The starting design is a 64-residue minibinder set against a LUD domain-containing protein from Alteromonadales. The structures here are computed, and so is every judgment of whether a change strengthens, weakens or maintains binding; nothing is measured.

Target sequence: MSSRDQILQALGQITLPDQPLPVIDVEPNTEDLPGQYEASLAKVGGTLVRVTSLDEIQTYLNDRMEEGGQVMSLVEGLTGNRELNEQAHDLRDVDHTLVSAEFAVAENGAVFIKDTVTGHRVAPYITEHLAAVVKADAIYPTMHQAAPAIDLAPGSHGAFIAGPSKTADIEQALVIGAHGASSMTVFLLS

Starting design: NDSYYFMIIVIFKDDDDDIRITVVASGDDDDIISFFRSVWYLLYYIRRNGRRRVSSDFYYLDNQ

Backbone model:
């Protein structure tokens, strides 16, 4: 049995423990969390861009529009040329979508997004190019530290996204008609 | 090196505070260990923190 098969089998057999949470006694490395995140993001095929203002992000969006791209911003204060509409089918031709992320996780390159903040549940998964804004002081070193920060309202959803997804198989798992973004850019706002 | 791993973990909380978790991931064998650690801890944390019902679906994709 391959390591892949062993992991899938174990995940399928997870039950609630009768014991306390496992103690993670390895101290996380908190030195240069932005640098750690950048390295992890690169390993999952993403790109980090360090910025100190929304204006720098607006410049990125303007450049994409000048290249002829369809750009949708779900971030207050940042403007694209494509408006949100009610049907996900109509969003398939959106080239770039910008969202806010609640935090990032240095060990695996993930960002955490919430539909109550982005305003659209499916847009991150149907756009060709995903961009996320996260504050530079909102980086957790590991999933162990990040898990308690998950805060979801009833009827809402959140997602950890680590890297671009390029396969049609994701639409069978997550969202009908979604294939995941082919690129991912994270703006680290300080 | 163009080998990479991706991970998406979707957590949905319904109106009754029941939790559904969908995990989609891809990577080579070395990435699987990192994937396992992250997902296993998160699932344990969520399932332990309440009397909510938690269901989960796992999709591990071959990365071409």
């Amino acid at each position: 049995m391959s390591s892949r098969d062993q992991i899938l089998q174990a995940l399928g057999q997870i039950t609630l423990p009768d014991q306390p949470l496992p103690v993670i006694d390895v101290e996380p490395n908190t030195e240069d969390l932005p640098g750690q995140y950048e390295a992890s993001l690169a390993k999952v095929g993403g790109t980090l861009v360090r910025v100190t203002s929304l204006d720098e992000i607006q410049t990125y969006l303007n450049d994409r529009m000048e290249e002829g791209g369809q750009v949708m911003s779900l971030v207050e204060g940042l403007t694209g040329n494509r408006e949100l509409n009610e049907q996900a089918h109509d969003l398939r031709d959106v080239d770039h979508t910008l969202v806010s992320a609640e935090f990032a996780v240095a060990e695996n390159g993930a960002v955490f997004i919430k539909d109550t903040v982005t305003g659209h549940r499916v847009a991150p998964y149907i756009t060709e190019h995903l961009a996320a804004v996260v504050k530079a002081d909102a980086i957790y070193p590991t999933m162990h530290q990040a898990a308690p920060a998950i805060d979801l309202a009833p009827g809402s959803h959140g997602a950890f996204i680590a890297g671009p997804s390029k396969t049609a198989d994701i639409e069978q798992a997550l969202v009908i008609g979604a294939h995941g973004a082919s690129s991912m850019t994270v703006f680290l706002l300080s | 090196n163009d080998s990479y791993y991706f991970m998406i973990i979707v957590i949905f909380k319904d109106d009754d505070d029941d939790i559904r978790i969908t995990v989609v991931a891809s990577g080579d064998d070395d990435d699987i260990i990192s994937f396992f650690r992250s997902v296993w801890y998160l699932l344990y944390y969520i399932r332990r923190n309440g009397r909510r019902r938690v269901s989960s679906d796992f999709y591990y994709l071959d990365n071409q």

The binder's first strand pairs, backbone to backbone, with the target's Gly158, Phe160 and Ala162. Its helix lies across the target's Ile7, Leu11, Ile14, Met143, His144 and Ala147, while its third strand reaches the target's Arg4 and Leu8. Each candidate is built from and compared with the parent sequence, meaning the best design so far.

## Candidate 1

Is the binder worse after mutating lysine 13 to aspartate and aspartate 15 to glutamate?

Prediction: Yes, it binds worse. At the end of the first strand, Lys13 lies against the target's Leu152 and Pro154 and hydrogen-bonds to Leu152's backbone. Asp13 retains only a backbone bond to the target's Ser156, while position 15 contributes little either way. Losing lysine's reach is the likely cost.

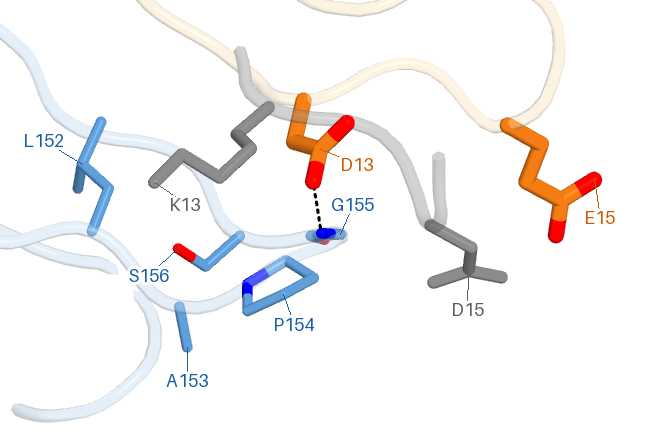
Lysine 13 to aspartate and aspartate 15 to glutamate beside the target's Leu152 to Ser156, with old side chains gray, new ones orange and target residues blue. In every panel, a dashed line is a polar contact in that particular model; only those that persist from model to model count as bonds in the text.

## Candidate 2

Does mutating phenylalanine 12 to serine, valine 39 to alanine, tyrosine 60 to leucine and leucine 61 to arginine raise, lower or preserve binding?

Prediction: It preserves it. Ser12 gives up the ring's packing against the target's Arg121 and His157. Leu60 keeps the target's Leu8 but leaves Arg4, which Arg61's backbone now hydrogen-bonds. Position 39 has no lasting contact. Gains may offset losses, and the parent sequence stays.

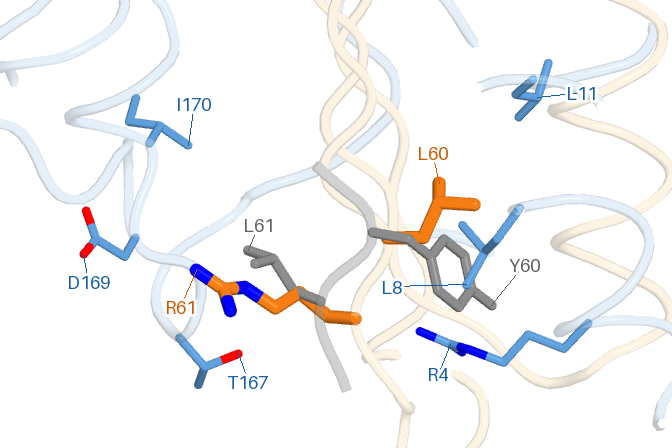
Tyrosine 60 to leucine and leucine 61 to arginine near the target's Arg4, Leu8 and Asp169.

## Candidate 3

What is the verdict on isoleucine 9 to threonine, valine 10 to tyrosine, aspartate 17 to tryptophan and arginine 47 to tryptophan?

Prediction: Severely detrimental, with no reliable placement of the binder. In the parent sequence, Ile9 rests on the target's Phe160, Val10 on His157 and Leu174, and Arg47 on Ile14 and Leu16; Asp17 only grazes the target. Added polarity and bulk may disturb the paired strand, but no single mutation can be blamed.

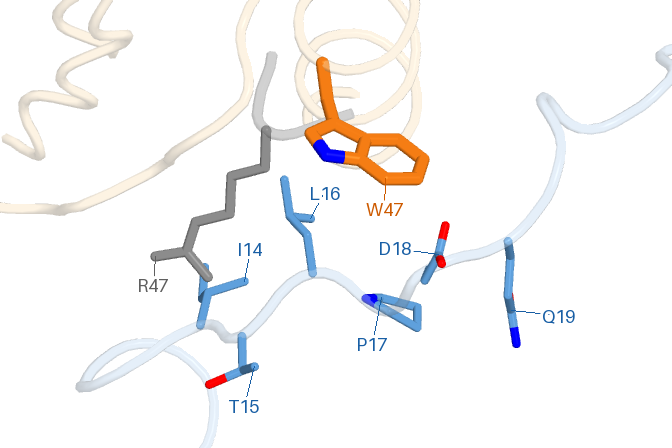
Arginine 47 to tryptophan beside the target's Ile14 to Gln19.

## Candidate 4

With leucine 43 mutated to methionine, would the binder lose its grip?

Prediction: No, its grip stays about the same. Leu43, on the helix, only brushes the target's Leu11 and Ile14, and Met43 makes no persistent contact. Exchanging hydrophobic side chains at such a marginal site seems to matter little.

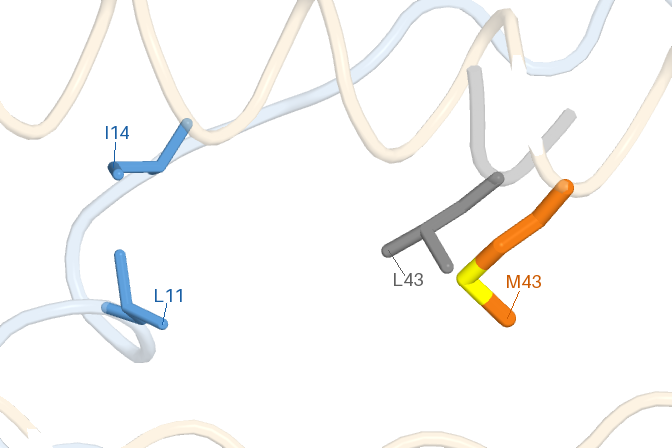
Leucine 43 to methionine near the target's Leu11 and Ile14.

## Candidate 5

Do phenylalanine 36 to tyrosine and leucine 61 to glutamate make a worse binder?

Prediction: No, it binds about the same. The ring at helix position 36 keeps the target's Ile7 and trades Ala10 for Leu11. Where Leu61 hardly reaches the target, Glu61 hydrogen-bonds to Thr167 but approaches the negative Asp169, effects that may cancel.

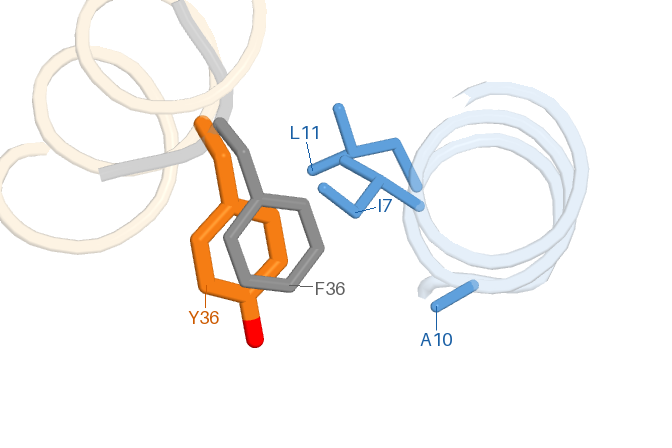
Phenylalanine 36 to tyrosine against the target's Ile7, Ala10 and Leu11.

## Candidate 6

Is binding raised, lowered or preserved by tyrosine 41 to lysine?

Prediction: It is raised. From the helix, Tyr41 contacts the target's Ile24 and hydrogen-bonds to His144. Lys41 instead lies along the target's Met143 and His144 and forms a salt bridge with Glu107. Lysine offers both a hydrocarbon stem for packing and a positive tip for the acid, which plausibly explains the gain. This becomes the parent sequence.

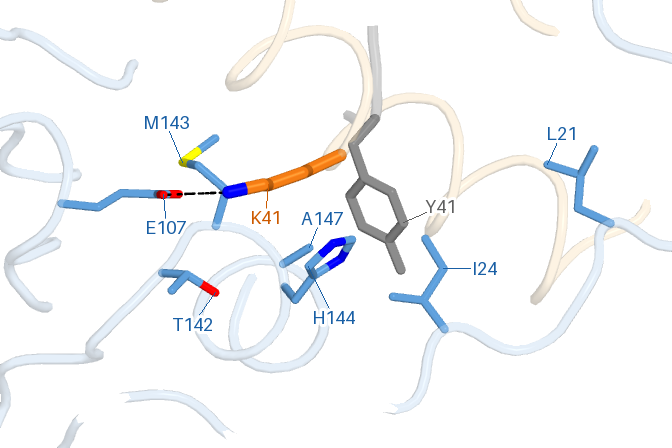
Tyrosine 41 to lysine among the target's Glu107, Met143 and His144.

## Candidate 7

How should we judge tyrosine 59 to phenylalanine?

Prediction: Neutral. Either ring on the third strand rests against the target's Ala173, so the hydroxyl appears dispensable. The parent sequence keeps Tyr59.

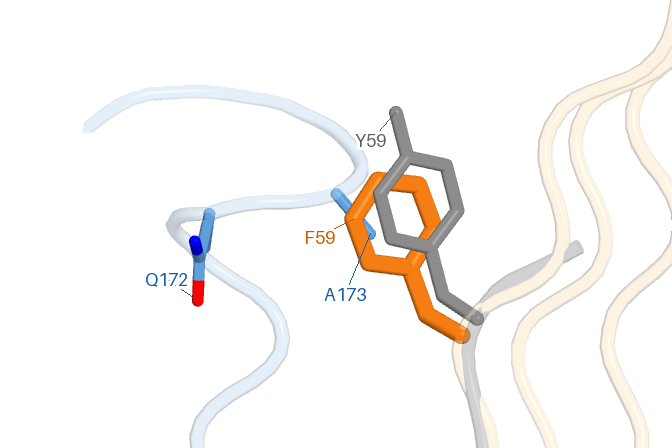
Tyrosine 59 to phenylalanine beside the target's Gln172 and Ala173.

## Candidate 8

Would isoleucine 9 to leucine and tyrosine 45 to histidine loosen the grip?

Prediction: Yes, it loosens. Leu9 keeps both the packing and the backbone bond with the target's Phe160. His45, like Tyr45, sits on the target's Ala147 and Pro148, and even adds a hydrogen bond to Ala147's backbone. These contacts do not explain the loss. Isoleucine's preference for strands, or tyrosine's larger ring, might matter.

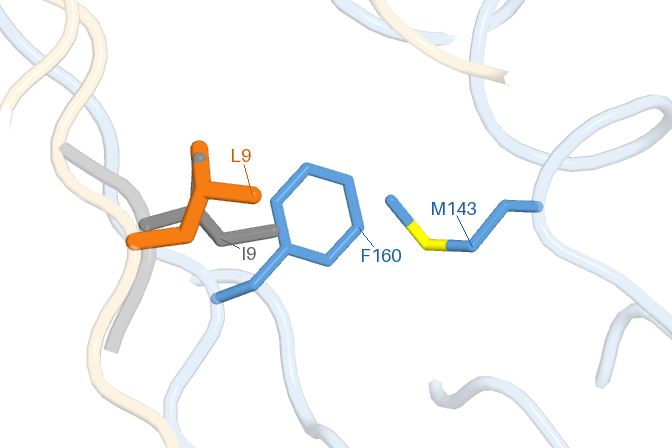
Isoleucine 9 to leucine near the target's Met143 and Phe160.

## Candidate 9

Does the binder suffer from valine 10 to glutamate and aspartate 14 to isoleucine?

Prediction: No, it binds better. Val10 touches the target's His157, whereas the longer Glu10 reaches a salt bridge with Arg121 and a hydrogen bond with Tyr125, also packing against Ala159 and Leu174. The binder's Ile14 makes a backbone bond to the target's Gly155, which Asp14 only skims in the parent sequence. Either mutation could contribute, and both are carried forward.

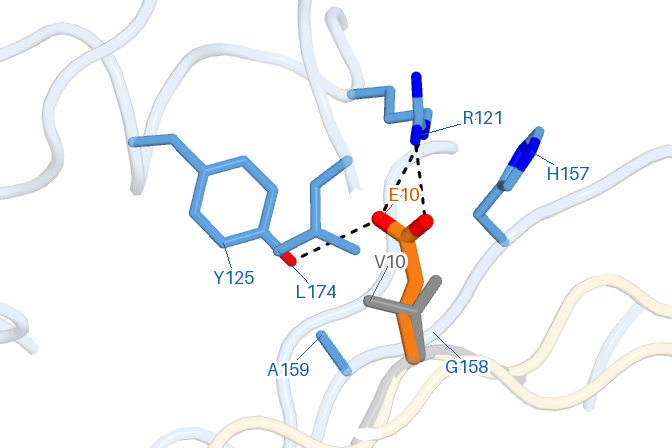
Valine 10 to glutamate near the target's Arg121, Tyr125 and His157.

## Candidate 10

Will isoleucine 33 to valine raise, lower or preserve binding?

Prediction: It preserves it. Ile33, on the helix, touches the target's Ile7; valine, one carbon shorter, no longer does so consistently. That contact seems minor, and the parent sequence is unchanged.

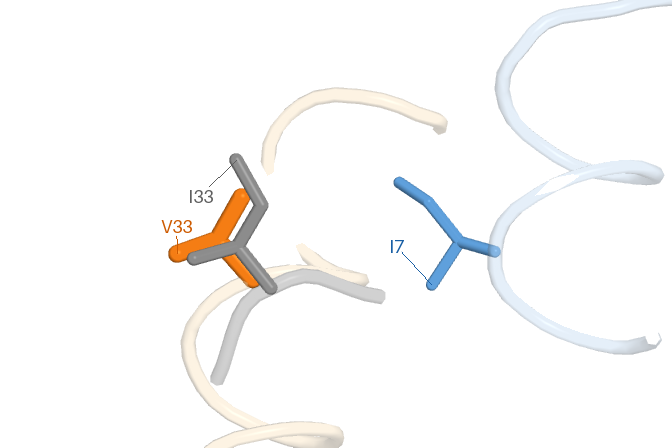
Isoleucine 33 to valine opposite the target's Ile7.

## Candidate 11

What verdict goes to isoleucine 11 to glutamate, phenylalanine 12 to tryptophan, valine 24 to leucine and tyrosine 45 to valine?

Prediction: Strongly detrimental, and no trustworthy bound arrangement emerges. In the parent sequence, Ile11 nestles against the target's Leu152 and Phe160, Phe12 against Gly155 and His157, Val24 against Leu174, and Tyr45 against Ala147 and Pro148. Putting a charge in Ile11's hydrophobic surroundings is a plausible cause, though the other mutations may share responsibility.

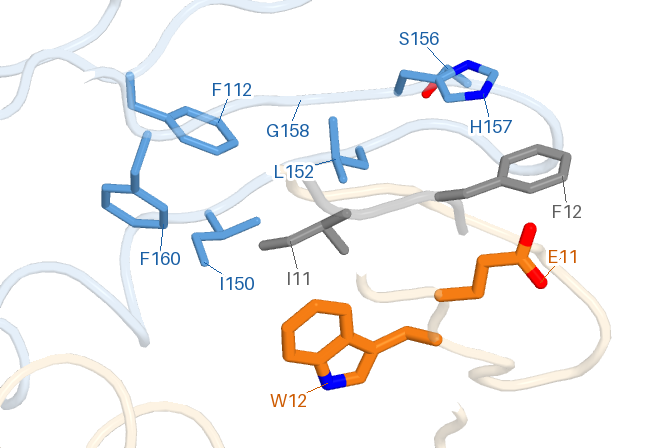
Isoleucine 11 to glutamate and phenylalanine 12 to tryptophan, overlaid on the parent sequence's pose near the target's Leu152, His157 and Phe160.

## Candidate 12

If we mutate aspartate 29 to glutamate and serine 38 to valine, does the grip slip?

Prediction: Yes, it weakens. Early in the helix, Asp29 lies against the target's Arg4, while Glu29 hydrogen-bonds to Ser3 instead. Val38 touches the target's Met143 but cannot make serine's hydrogen bond to Asn108. Either lost contact could be responsible.

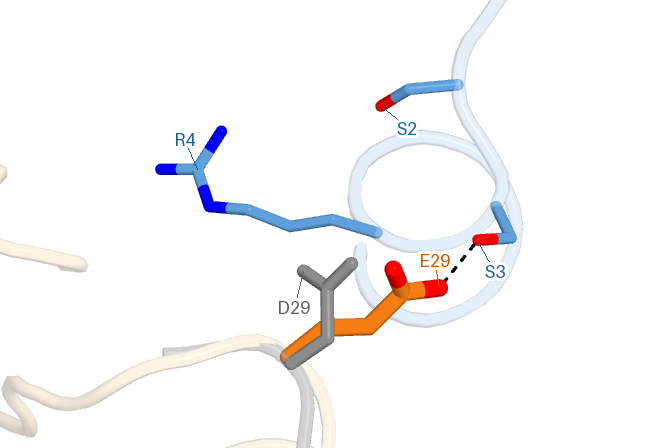
Aspartate 29 to glutamate beside the target's Ser2, Ser3 and Arg4.

## Candidate 13

Is the binder worse with tyrosine 5 to arginine, valine 24 to threonine, serine 38 to aspartate and phenylalanine 58 to tyrosine?

Prediction: No, it binds better. Arg5 keeps the target's Val44 and adds packing and a hydrogen bond to Lys43's backbone. Asp38 retains the bond to the target's Asn108 and gains contact with Met143, though it sits near the like-charged Glu107; the binder's nearby Lys41 may soften that repulsion. Thr24 leaves the target's Leu174, and Tyr58 stays on Leu11. Glu10 loses its salt bridge but hydrogen-bonds to the target's His157. Credit cannot be divided, and all four mutations enter the parent sequence.

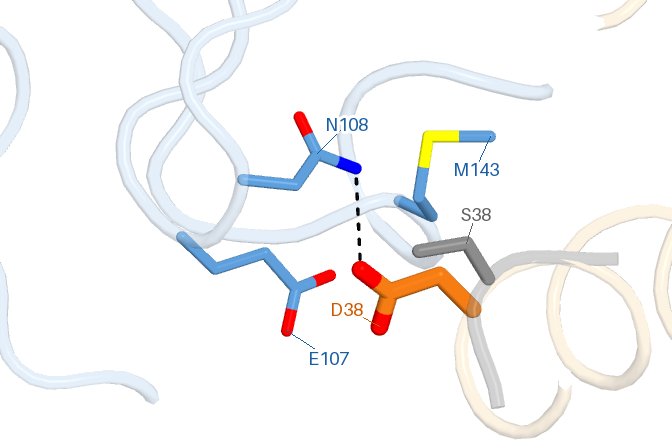
Serine 38 to aspartate beside the target's Glu107, Asn108 and Met143.

## Candidate 14

Which way does binding move with glycine 27 to tyrosine, isoleucine 32 to histidine, arginine 47 to tyrosine and tyrosine 60 to phenylalanine?

Prediction: It falls. Gly27, Ile32 and Tyr60 all engage the target's Arg4, and their replacements keep no stable contact. Arg47 forms a salt bridge with the target's Asp18 and hydrogen-bonds to that loop's backbone, whereas Tyr47 merely grazes Leu21. The binder also shifts, probably because two anchoring sites weaken together.

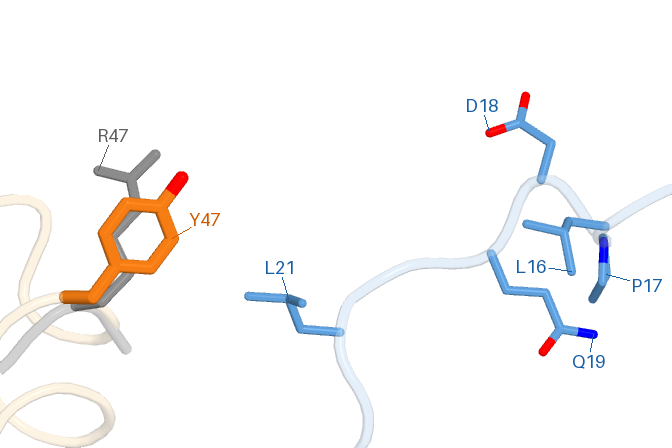
Arginine 47 to tyrosine beside the target's Leu16, Asp18 and Leu21.

## Candidate 15

And the verdict on phenylalanine 12 to valine and lysine 41 to aspartate?

Prediction: Detrimental. Position 12 moves from the target's Arg121 to His157. Asp41 loses lysine's packing and faces the target's Glu107 with repulsion in place of a salt bridge. That reversal is the likelier cause, since candidate 2 tolerates a small residue at position 12, albeit alongside other mutations.

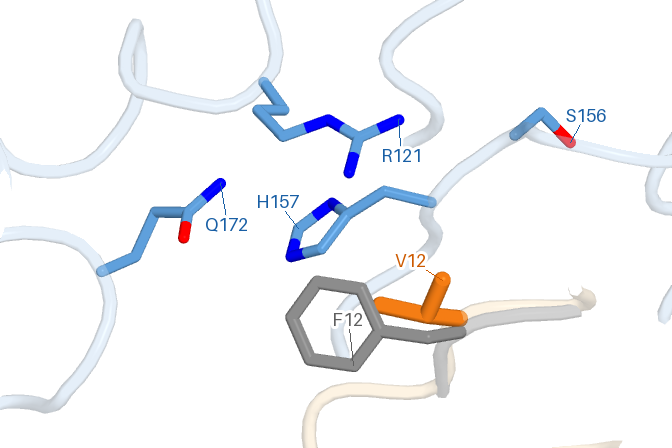
Phenylalanine 12 to valine near the target's Arg121 and His157.

## What the target favors

The best design is candidate 13, which also inherits the mutations of candidates 6 and 9. It is predicted to bind far better than the start, with a confidently modelled interface.

Final design: NDSYRFMIIEIFKIDDDDIRITVTASGDDDDIISFFRDVWKLLYYIRRNGRRRVSSDYYYLDNQ

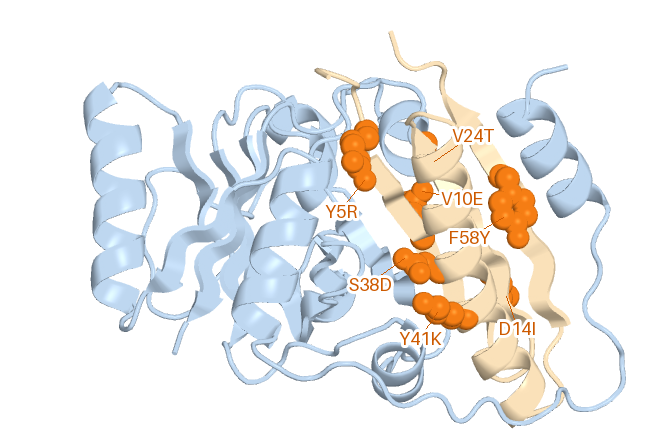
The whole final complex, with the target pale blue, the binder pale orange and side chains that differ from the start as orange spheres.

The predictions favor a first strand paired with the target's Gly158 to Ala162, with hydrophobic Ile9 and Ile11 against its Phe160, polar Glu10 toward its His157 and Arg121, and a long Lys13 reaching its Leu152. On the helix, the clearest preference is lysine at 41, facing the target's Glu107. The favored design also has a hydrogen-bonding residue at 38 for the target's Asn108, tyrosine at 45 over its Ala147 and Pro148, and arginine at 47 for its Asp18 loop. The binder's Gly27, Asp29, Ile32 and Tyr60 surround the target's Arg4, while Arg5 reaches its Lys43.

Conservative changes at binder positions 33, 36, 43 and 59 appear tolerated. The predictions discourage acids at 11, 13 or 41, aromatic rings at 47, and stripping the contacts around the target's Arg4, although each of these warnings comes from mutations made in combination.